# Side-chain changes at a nanobody interface with ELP6

The target is human Elongator complex protein 6 (ELP6).

Target sequence: MFVELNNLLNTTPDRAEQGKLTLLCDAKTDGSFLVHHFLSFYLKANCKVCFVALIQSFSHYSIVGQKLGVSLTMARERGQLVFLEGLKSAVDVVFQAQKEPHPLQFLREANAGNLKPLFEFVREALKPVDSGEARWTYPVLLVDDLSVLLSLGMGAVAVLDFIHYCRATVCWELKGNMVVLVHDSGDAEDEENDILLNGLSHQSHLILRAEGLATGFCRDVHGQLRILWRRPSQPAVHRDQSFTYQYKIQDKSVSFFAKGMSPAVL

Starting nanobody, numbered sequentially along the chain: QVQLVESGGGLVQAGGSLRLSCAASGFTFRNYVMAWFRRAPGKEREFVAAISRSNGYTAYTDSVEGRFTISRDHAKNTVSLQMNSLRPEDTAVYYCAADTAGWYMTNPDDYDYWGQGTRVTVSA

Structure prediction before any mutation:
């Protein structure tokens, strides 16, 4: 996890809020460092984690996890991490002669638009167990990323319904957390992307947007992070609040720099 | 260079209708979330309505939902607010605002660009 990001979010693994949806978004840049942050954060918080990885391999997340001080291999072996690897499963699901039920069966043409099996997988992975209920702090769902579902021909409404069912189960019933990544396509004519982004932002308590710089990527500043608190947990905070920082990604850390002082300190 | 110019304000009787328009120039209109805010006498600006970069998503404050409709025309670079069933408490200066966020926002401090406003007066 990135300590500087925890400072901006005023949180640590031992005092994180529950029952919340966090939306991660990127535009003209790669925001995947945010996914790695929350994965390592919740593993260090002793949470039960279900991670739906629709593009990248387990090895990819495991290599980055080591740099952030977590062993994904050990977390999976001890039953803390349930990992669904979309790319590894895609060949088996699409070309499988026997039409067996699968969480990713929406990859089959006849099952397009049906995310119920994926939801059932998430629910089963995070349901309480008799001897394990006190073992984990709370359940967490991470999805990297929902834009893959749009690229595969899912409608934004189907993806929003899937997220709604996950919220009802993971956040409301189980008092856990969700973190999802969506790419902003940057194409104003991409109505499905726009509907998905806005629909998720309406349901989210925290939104993190990583944005590319107008001059592109450079050595000293890699992008801009906009943080939006939609429904803050603190009683003293009454409205949505937005903050903007520039950032630089390093091998094991991310540095943040204040961008402008438009909001008064008062 | 960036300009947002509101028009269509005026005096109207309670129960009547009014259509506000906001003409945008000096930026790539299709890349912006557009919103309407209003400021009643002696009050702070409050959120009224927003429309996403596409026409696919709209949001409204509770007091105007069902009565007001926001829309945008990408060919004309305009955003409109159709106000029906107007009430005296809708009396305010109405402002058009724009930002590059990928979603709507309700805090006026989150918007980069503002118009000068158009006055709406609803008589009893």
């Amino acid at each position: 996890m990135f300590v500087e990001l925890n400072n901006l979010l005023n949180t640590t693994p031992d005092r994180a809020e529950q029952g919340k949806l966090t939306l991660l978004c990127d535009a003209k840049t790669d925001g995947s460092f945010l996914v790695h942050h929350f994965l390592s954060f919740y593993l260090k918080a002793n949470c039960k984690v279900c991670f739906v990885a629709l593009i990248q391999s387990f090895s990819h997340y495991s290599i980055v996890g080591q740099k952030l001080g977590v062993s994904l291999t050990m977390a999976r072996e001890r039953g803390q991490l349930v990992f669904l690897e979309g790319l590894k499963s895609a060949v088996d699901v699409v070309f499988q002669a026997q039409k067996e039920p699968h969480p990713l069966q929406f990859l089959r043409e006849a099952n397009a638009g049906n995310l119920k099996p994926l939801f059932e997988f998430v629910r089963e992975a995070l349901k309480p167990v008799d001897s394990g209920e006190a073992r984990w702090t709370y359940p967490v769902l991470l999805v990297d990323d929902l834009s893959v579902l749009l690229s595969l021909g899912m409608g934004a409404v189907a993806v929003l319904d899937f997220i709604h069912y996950c919220r009802a189960t993971v956040c409301w019933e189980l008092k856990g957390n969700m973190v999802v990544l969506v790419h902003d396509s940057g194409d104003a004519e991409d109505e499905e992307n726009d509907i998905l982004l806005n629909g998720l932002s309406h349901q989210s308590h925290l939104i993190l947007r990583a944005e590319g710089l107008a001059t592109g990527f450079c050595r000293d500043v890699h992008g801009q992070l906009r943080i939006l608190w939609r429904r803050p947990s603190q009683p003293a905070v009454h409205r949505d609040q937005s903050f903007t920082y520039q950032y630089k990604i390093q091998d094991k850390s991310v540095s943040f720099f204040a961008k402008g002082m438009s909001p008064a300190v008062l | 260079q960036v300009q947002l110019v509101e028009s269509g304000g005026g005096l109207v009787q309670a129960g009547g209708s009014l259509r506000l328009s906001c003409a945008a120039s000096g930026f790539t209109f299709r890349n912006y979330v557009m919103a309407w805010f209003r400021r009643a006498p002696g009050k702070e600006r409050e959120f009224v309505a927003a429309i996403s970069r596409s026409n696919g998503y709209t949001a409204y404050t509770d007091s105007v939902e069902g009565r007001f409709t926001i829309s945008r025309d990408h060919a004309k670079n305009t955003v409109s607010l159709q106000m029906n069933s107007l009430r005296p408490e809708d009396t305010a200066v109405y402002y058009c605002a724009a930002d590059t966020a990928g979603w709507y926002m309700t805090n006026p401090d989150d918007y980069d660009y503002w118009g000068q406003g158009t006055r709406v007066t609803v008589s009893a």

All structures and outcomes described here are computed predictions, plausible but untested by experiment.

## The CDR3 tip and the CDR2 turn

The first design makes the change Y104Q in CDR3. The original tyrosine hydrogen-bonds to target H202, rests against R230, and forms backbone hydrogen bonds with N198 and R230. If this change is made, binding to the target is likely to be poorer. The model finds no reliable placement for the nanobody, and Y104 is kept. Glutamine can also form hydrogen bonds, so the loss probably reflects the reach and flat surface of the ring.

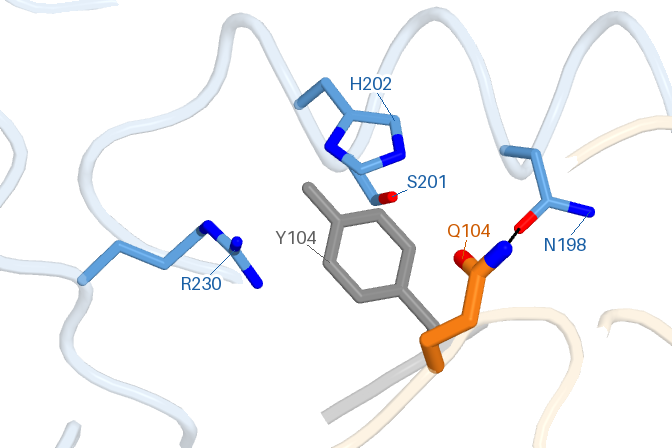
Y104Q is shown with the old side chain in gray, the new one in orange, and target N198, S201, H202 and R230 in blue. Throughout, dashed lines are the polar contacts of just the one model drawn; the text goes by what most predictions agree on, which may be fewer bonds.

N55H replaces a CDR2 asparagine that has no consistent contact with the target. With the starting design as the baseline, the change keeps predicted affinity about level and is not adopted. Histidine finds no partner either. Elsewhere, binder N31 gains hydrogen bonds to the backbone of target G186 and A188, while binder S52 and Y104 lose bonds to target D194 and N198, respectively. Such shifts may roughly cancel.

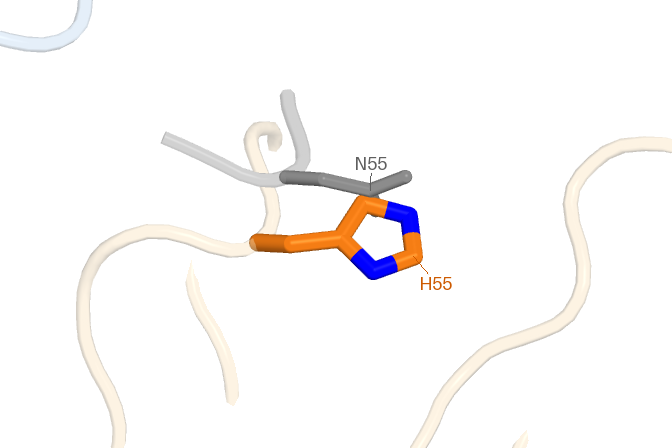
N55H is shown with no target residue near enough to be drawn.

N55G removes the same unengaged side chain altogether. This change in the binder is expected to raise affinity for the target greatly, and it gives the new best design so far. Glycine only grazes target D194, so direct contacts do not explain the gain. Its backbone is freer than that of asparagine or histidine, which may ease the turn that presents binder residues 52 to 54 to the target.

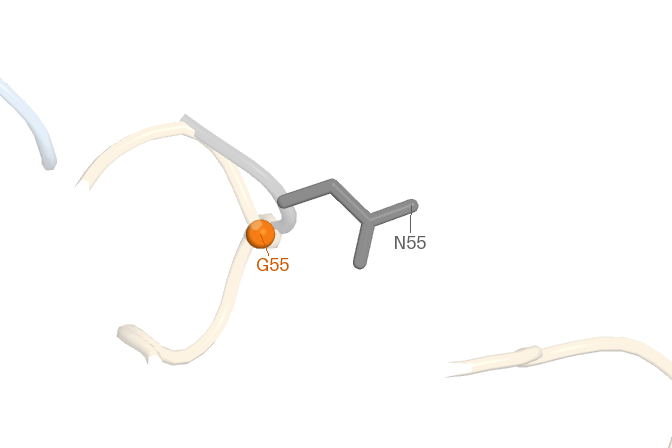
N55G appears in close-up, with no target residue within drawing distance.

## The CDR3 core and neighbouring loops

W103R + Y104D + T106N alters the middle of CDR3. Binder W103 lies against target C25, N198, S201, I207, R209 and L228; binder Y104 engages target N198, H202 and R230; and binder T106 hydrogen-bonds to target D240. If these changes are made, binding is likely to be far poorer than for the best design so far. No dependable complex emerges, and the set is dropped. Exchanging aromatic rings for charges on a partly nonpolar surface is a plausible cause, although the individual effects cannot be separated.

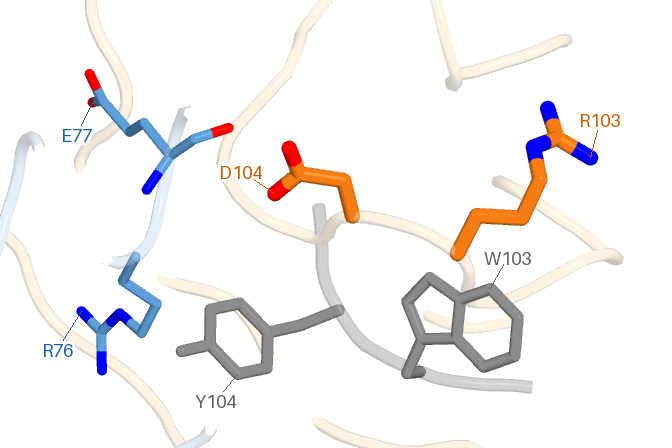
W103R and Y104D are shown near target R76 and E77, with the old binder superimposed on the new pose.

A101S + W103Y + N107S changes the same tryptophan, an alanine that brushes target R226, and an asparagine that lies against target R239 and D240 and bonds to the D240 backbone. With the best design so far as the baseline, the combination raises predicted affinity and is carried forward. Binder S101 forms a backbone hydrogen bond with target R209, and Y103 sits against target L197, S201, I207, R209 and L228. Binder S107 keeps only light contact, while T106 takes up a bond to the backbone of target D240. A smaller ring may let the loop settle differently, but no single change can be credited.

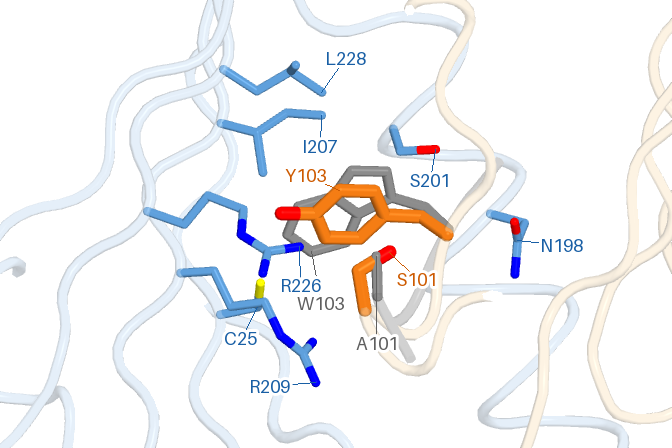
W103Y and A101S are shown among target C25, N198, S201, I207, R209, R226 and L228.

N31H + R53S pairs a CDR1 position that skims target G186 and A188 with a CDR2 arginine that forms salt bridges to target D184 and D194. These changes in the binder are expected to lower affinity sharply, and neither is kept. The model cannot position this design with confidence. Loss of the arginine is the likelier cause, since serine has neither the charge nor the length to bridge the aspartates, though the histidine may contribute.

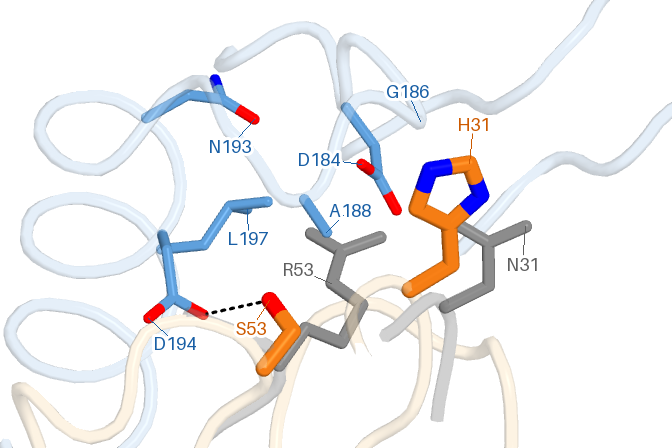
R53S and N31H are shown with target D184, G186, A188, N193, D194 and L197.

M105W enlarges a CDR3 methionine that leans on target L228. If this change is made, binding is likely to be much poorer, so methionine stays. The bound arrangement becomes uncertain. A rigid indole probably cannot fit where flexible methionine does, even though both are hydrophobic.

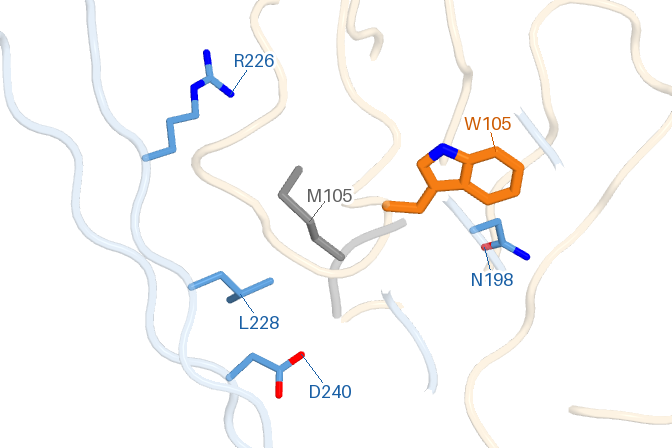
M105W is shown beside target N198, R226, L228 and D240.

G102W + D110S replaces a glycine whose backbone bonds to target N198 and an aspartate that hydrogen-bonds to target S242. Relative to the best design so far, the pair lowers predicted affinity greatly and is set aside. There is no trustworthy pose from which to read contacts. Tryptophan may crowd a close backbone approach, and serine removes a negative charge near target R226; either could account for the result.

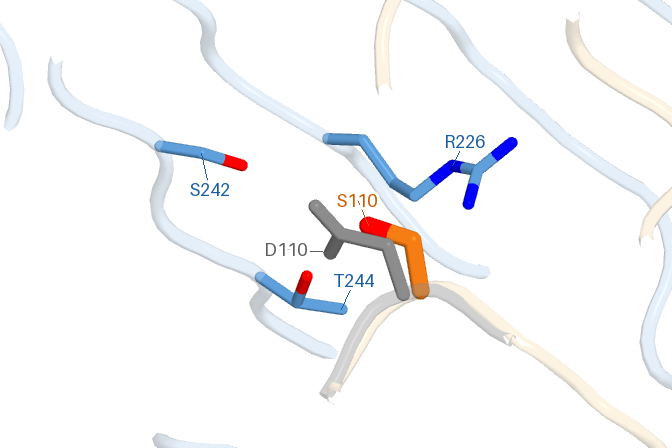
D110S is shown with target R226, S242 and T244, with the old binder overlaid on the new pose.

## The rim of the interface

N31W + T100Q enlarges lightly engaged residues, binder N31 beside target G186 and A188, and binder T100 beside target R209. These changes are expected to leave affinity essentially intact, and the best design so far stands. W31 rests on target A188, Q100 still only skims target R209, and binder M105 and D110 gain contacts with target R226, including a salt bridge from D110. The added contacts bring no clear benefit, perhaps because they are offset by the cost of ordering side chains and displacing water.

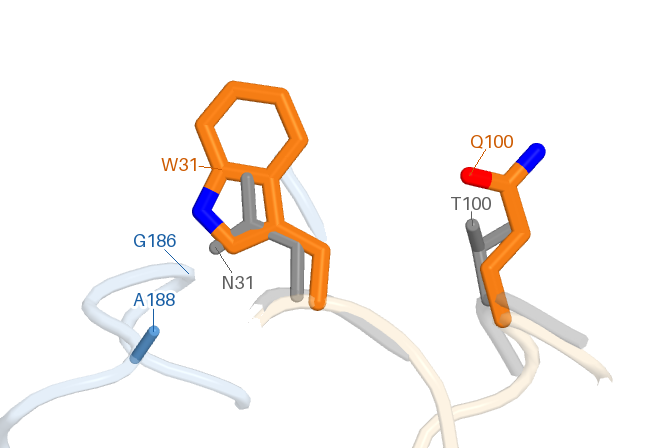
N31W and T100Q are shown with target G186 and A188.

N31R + A59Y changes the same CDR1 asparagine together with a CDR2 alanine that has no lasting target contact. If both changes are made, binding is likely to be better, and they join the best design so far. Binder Y59 now lies against target H202, whereas R31 comes close to the like charge of target K28. Binder T106 loses its bond to the backbone of target D240, and binder P108 its contact with target R239. The new aromatic contact is the more natural explanation, but Y59 is not tested alone.

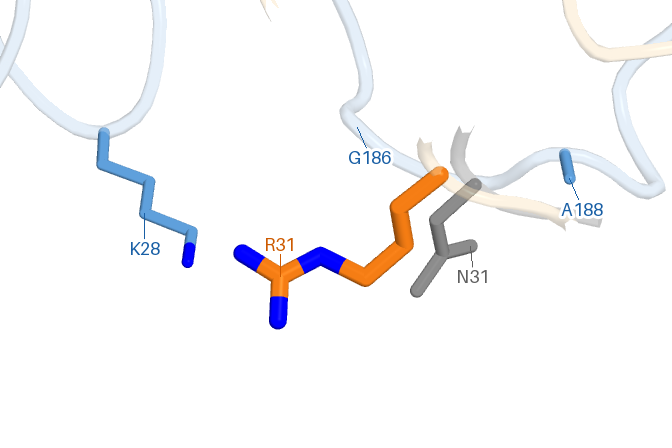
N31R is shown near target K28, G186 and A188.

S107K places a long, positive side chain where serine lightly touches target D240. With the best design so far as the baseline, the change lowers modelled affinity, and serine is retained. The lysine contacts target S242 and bonds to its backbone, and binder Y59 gains a bond to target N198. However, binder S52 loses its bond to target D194, and S54 its contact with target E191. Accommodating lysine may shift the nanobody at the expense of these CDR2 contacts.

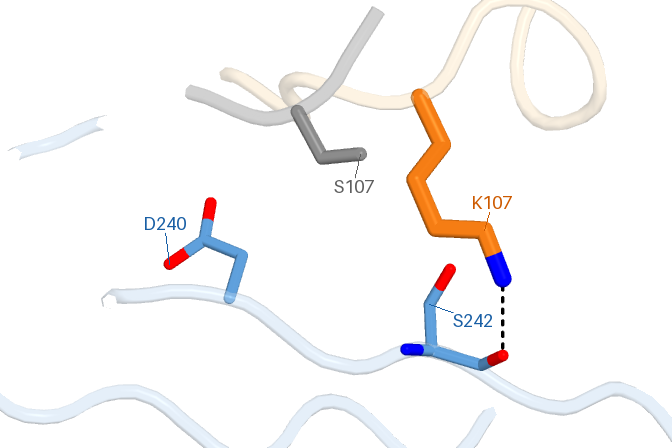
S107K is shown beside target D240 and S242.

## Aromatic positions and polar CDR3 contacts

Y103L + T106K replaces the ring that spans target L197, S201, I207, R209 and L228, along with the threonine that hydrogen-bonds to target D240. The pair is expected to lower affinity severely and is not carried forward. Leucine reaches only target L197 and I207. Lysine touches target D240 without the former hydrogen bonds and approaches the positive charge of target R239. Reduced coverage and charge repulsion probably both contribute.

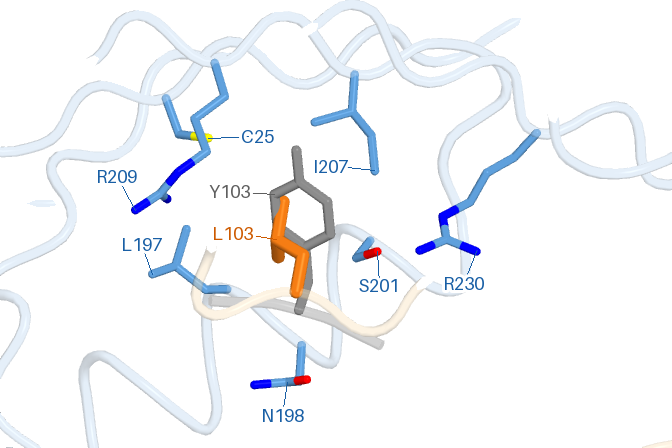
Y103L is shown among target C25, L197, N198, S201, I207, R209 and R230.

Y59A + D110S removes the ring lying against target H202 and the aspartate bonded to target S242. If these changes are made, binding is likely to be far poorer, so both residues stay. The model settles on no reliable complex. Earlier designs hold a defined pose with A59, whereas both designs containing D110S lack one. This casts suspicion on the loss of D110 without isolating it.

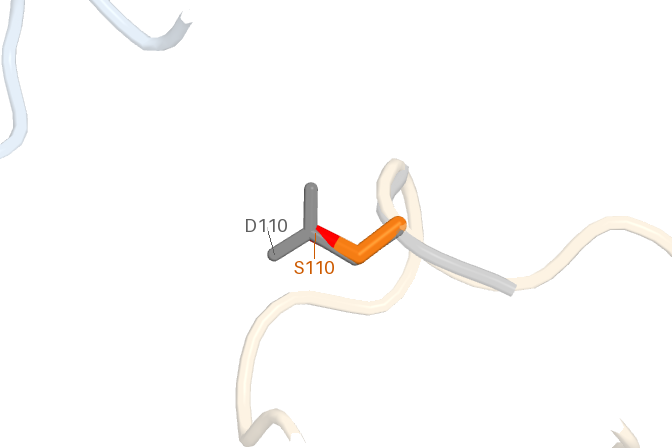
D110S is shown with the old binder laid over the new pose and no target residue close enough to be drawn.

Y103T changes only the tyrosine that covers the target surface around L197, I207 and L228. Against the best design so far, it lowers predicted affinity greatly, and tyrosine is kept. The nanobody's placement is again uncertain. Threonine retains a hydroxyl but is short and branched, which suggests that this site needs the breadth that tyrosine and tryptophan share.

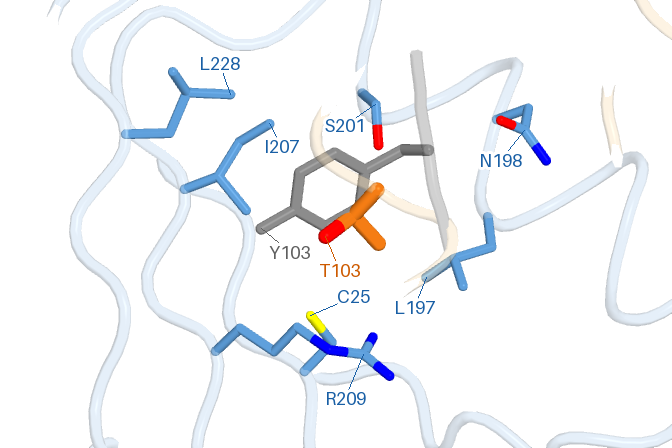
Y103T is shown among target C25, L197, N198, S201, I207, R209 and L228.

## The interface as a whole

The best design overall carries N31R + N55G + A59Y + A101S + W103Y + N107S. It has a confidently modelled interface and is predicted to bind far better than the start.

Final sequence: QVQLVESGGGLVQAGGSLRLSCAASGFTFRRYVMAWFRRAPGKEREFVAAISRSGGYTYYTDSVEGRFTISRDHAKNTVSLQMNSLRPEDTAVYYCAADTSGYYMTSPDDYDYWGQGTRVTVSA

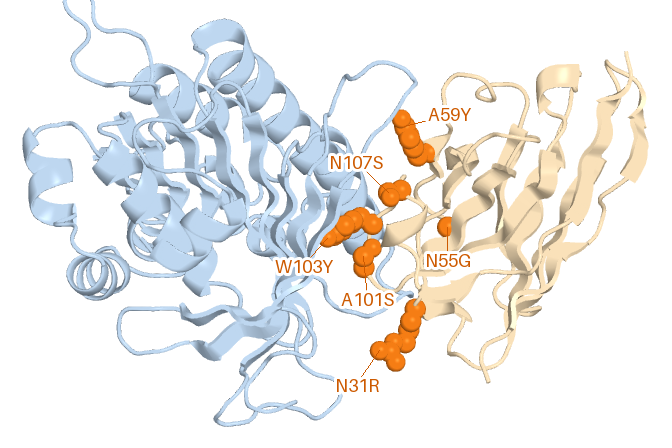
The final complex is shown with the target in pale blue, the binder in pale orange, and side chains that differ from the start as orange spheres.

The predictions favor an aromatic CDR3 core. Binder position 103 suits a broad ring, tyrosine in the best design, over target L197, I207 and L228, while position 104 suits tyrosine against target H202 and R230. Around this core, the favored binder has glycine at 102, flexible methionine at 105 and small polar residues at 101 and 107, with T106 and D110 bonding to target D240 and S242.

In CDR2, the predictions favor arginine at 53 facing target D184 and D194, serines at 52 and 54 bonding to D194, and probably tyrosine at 59 against target H202. Glycine at binder position 55 gives the clearest single gain despite making almost no contact, while positions 31 and 100 appear more permissive.

The models disfavor losing the rings at binder positions 103 and 104, tryptophan at 105 and lysine at 107. On the weaker evidence of combined changes, they also argue against bulk at 102, positive charge at 106, and removing the charge of R53 or D110.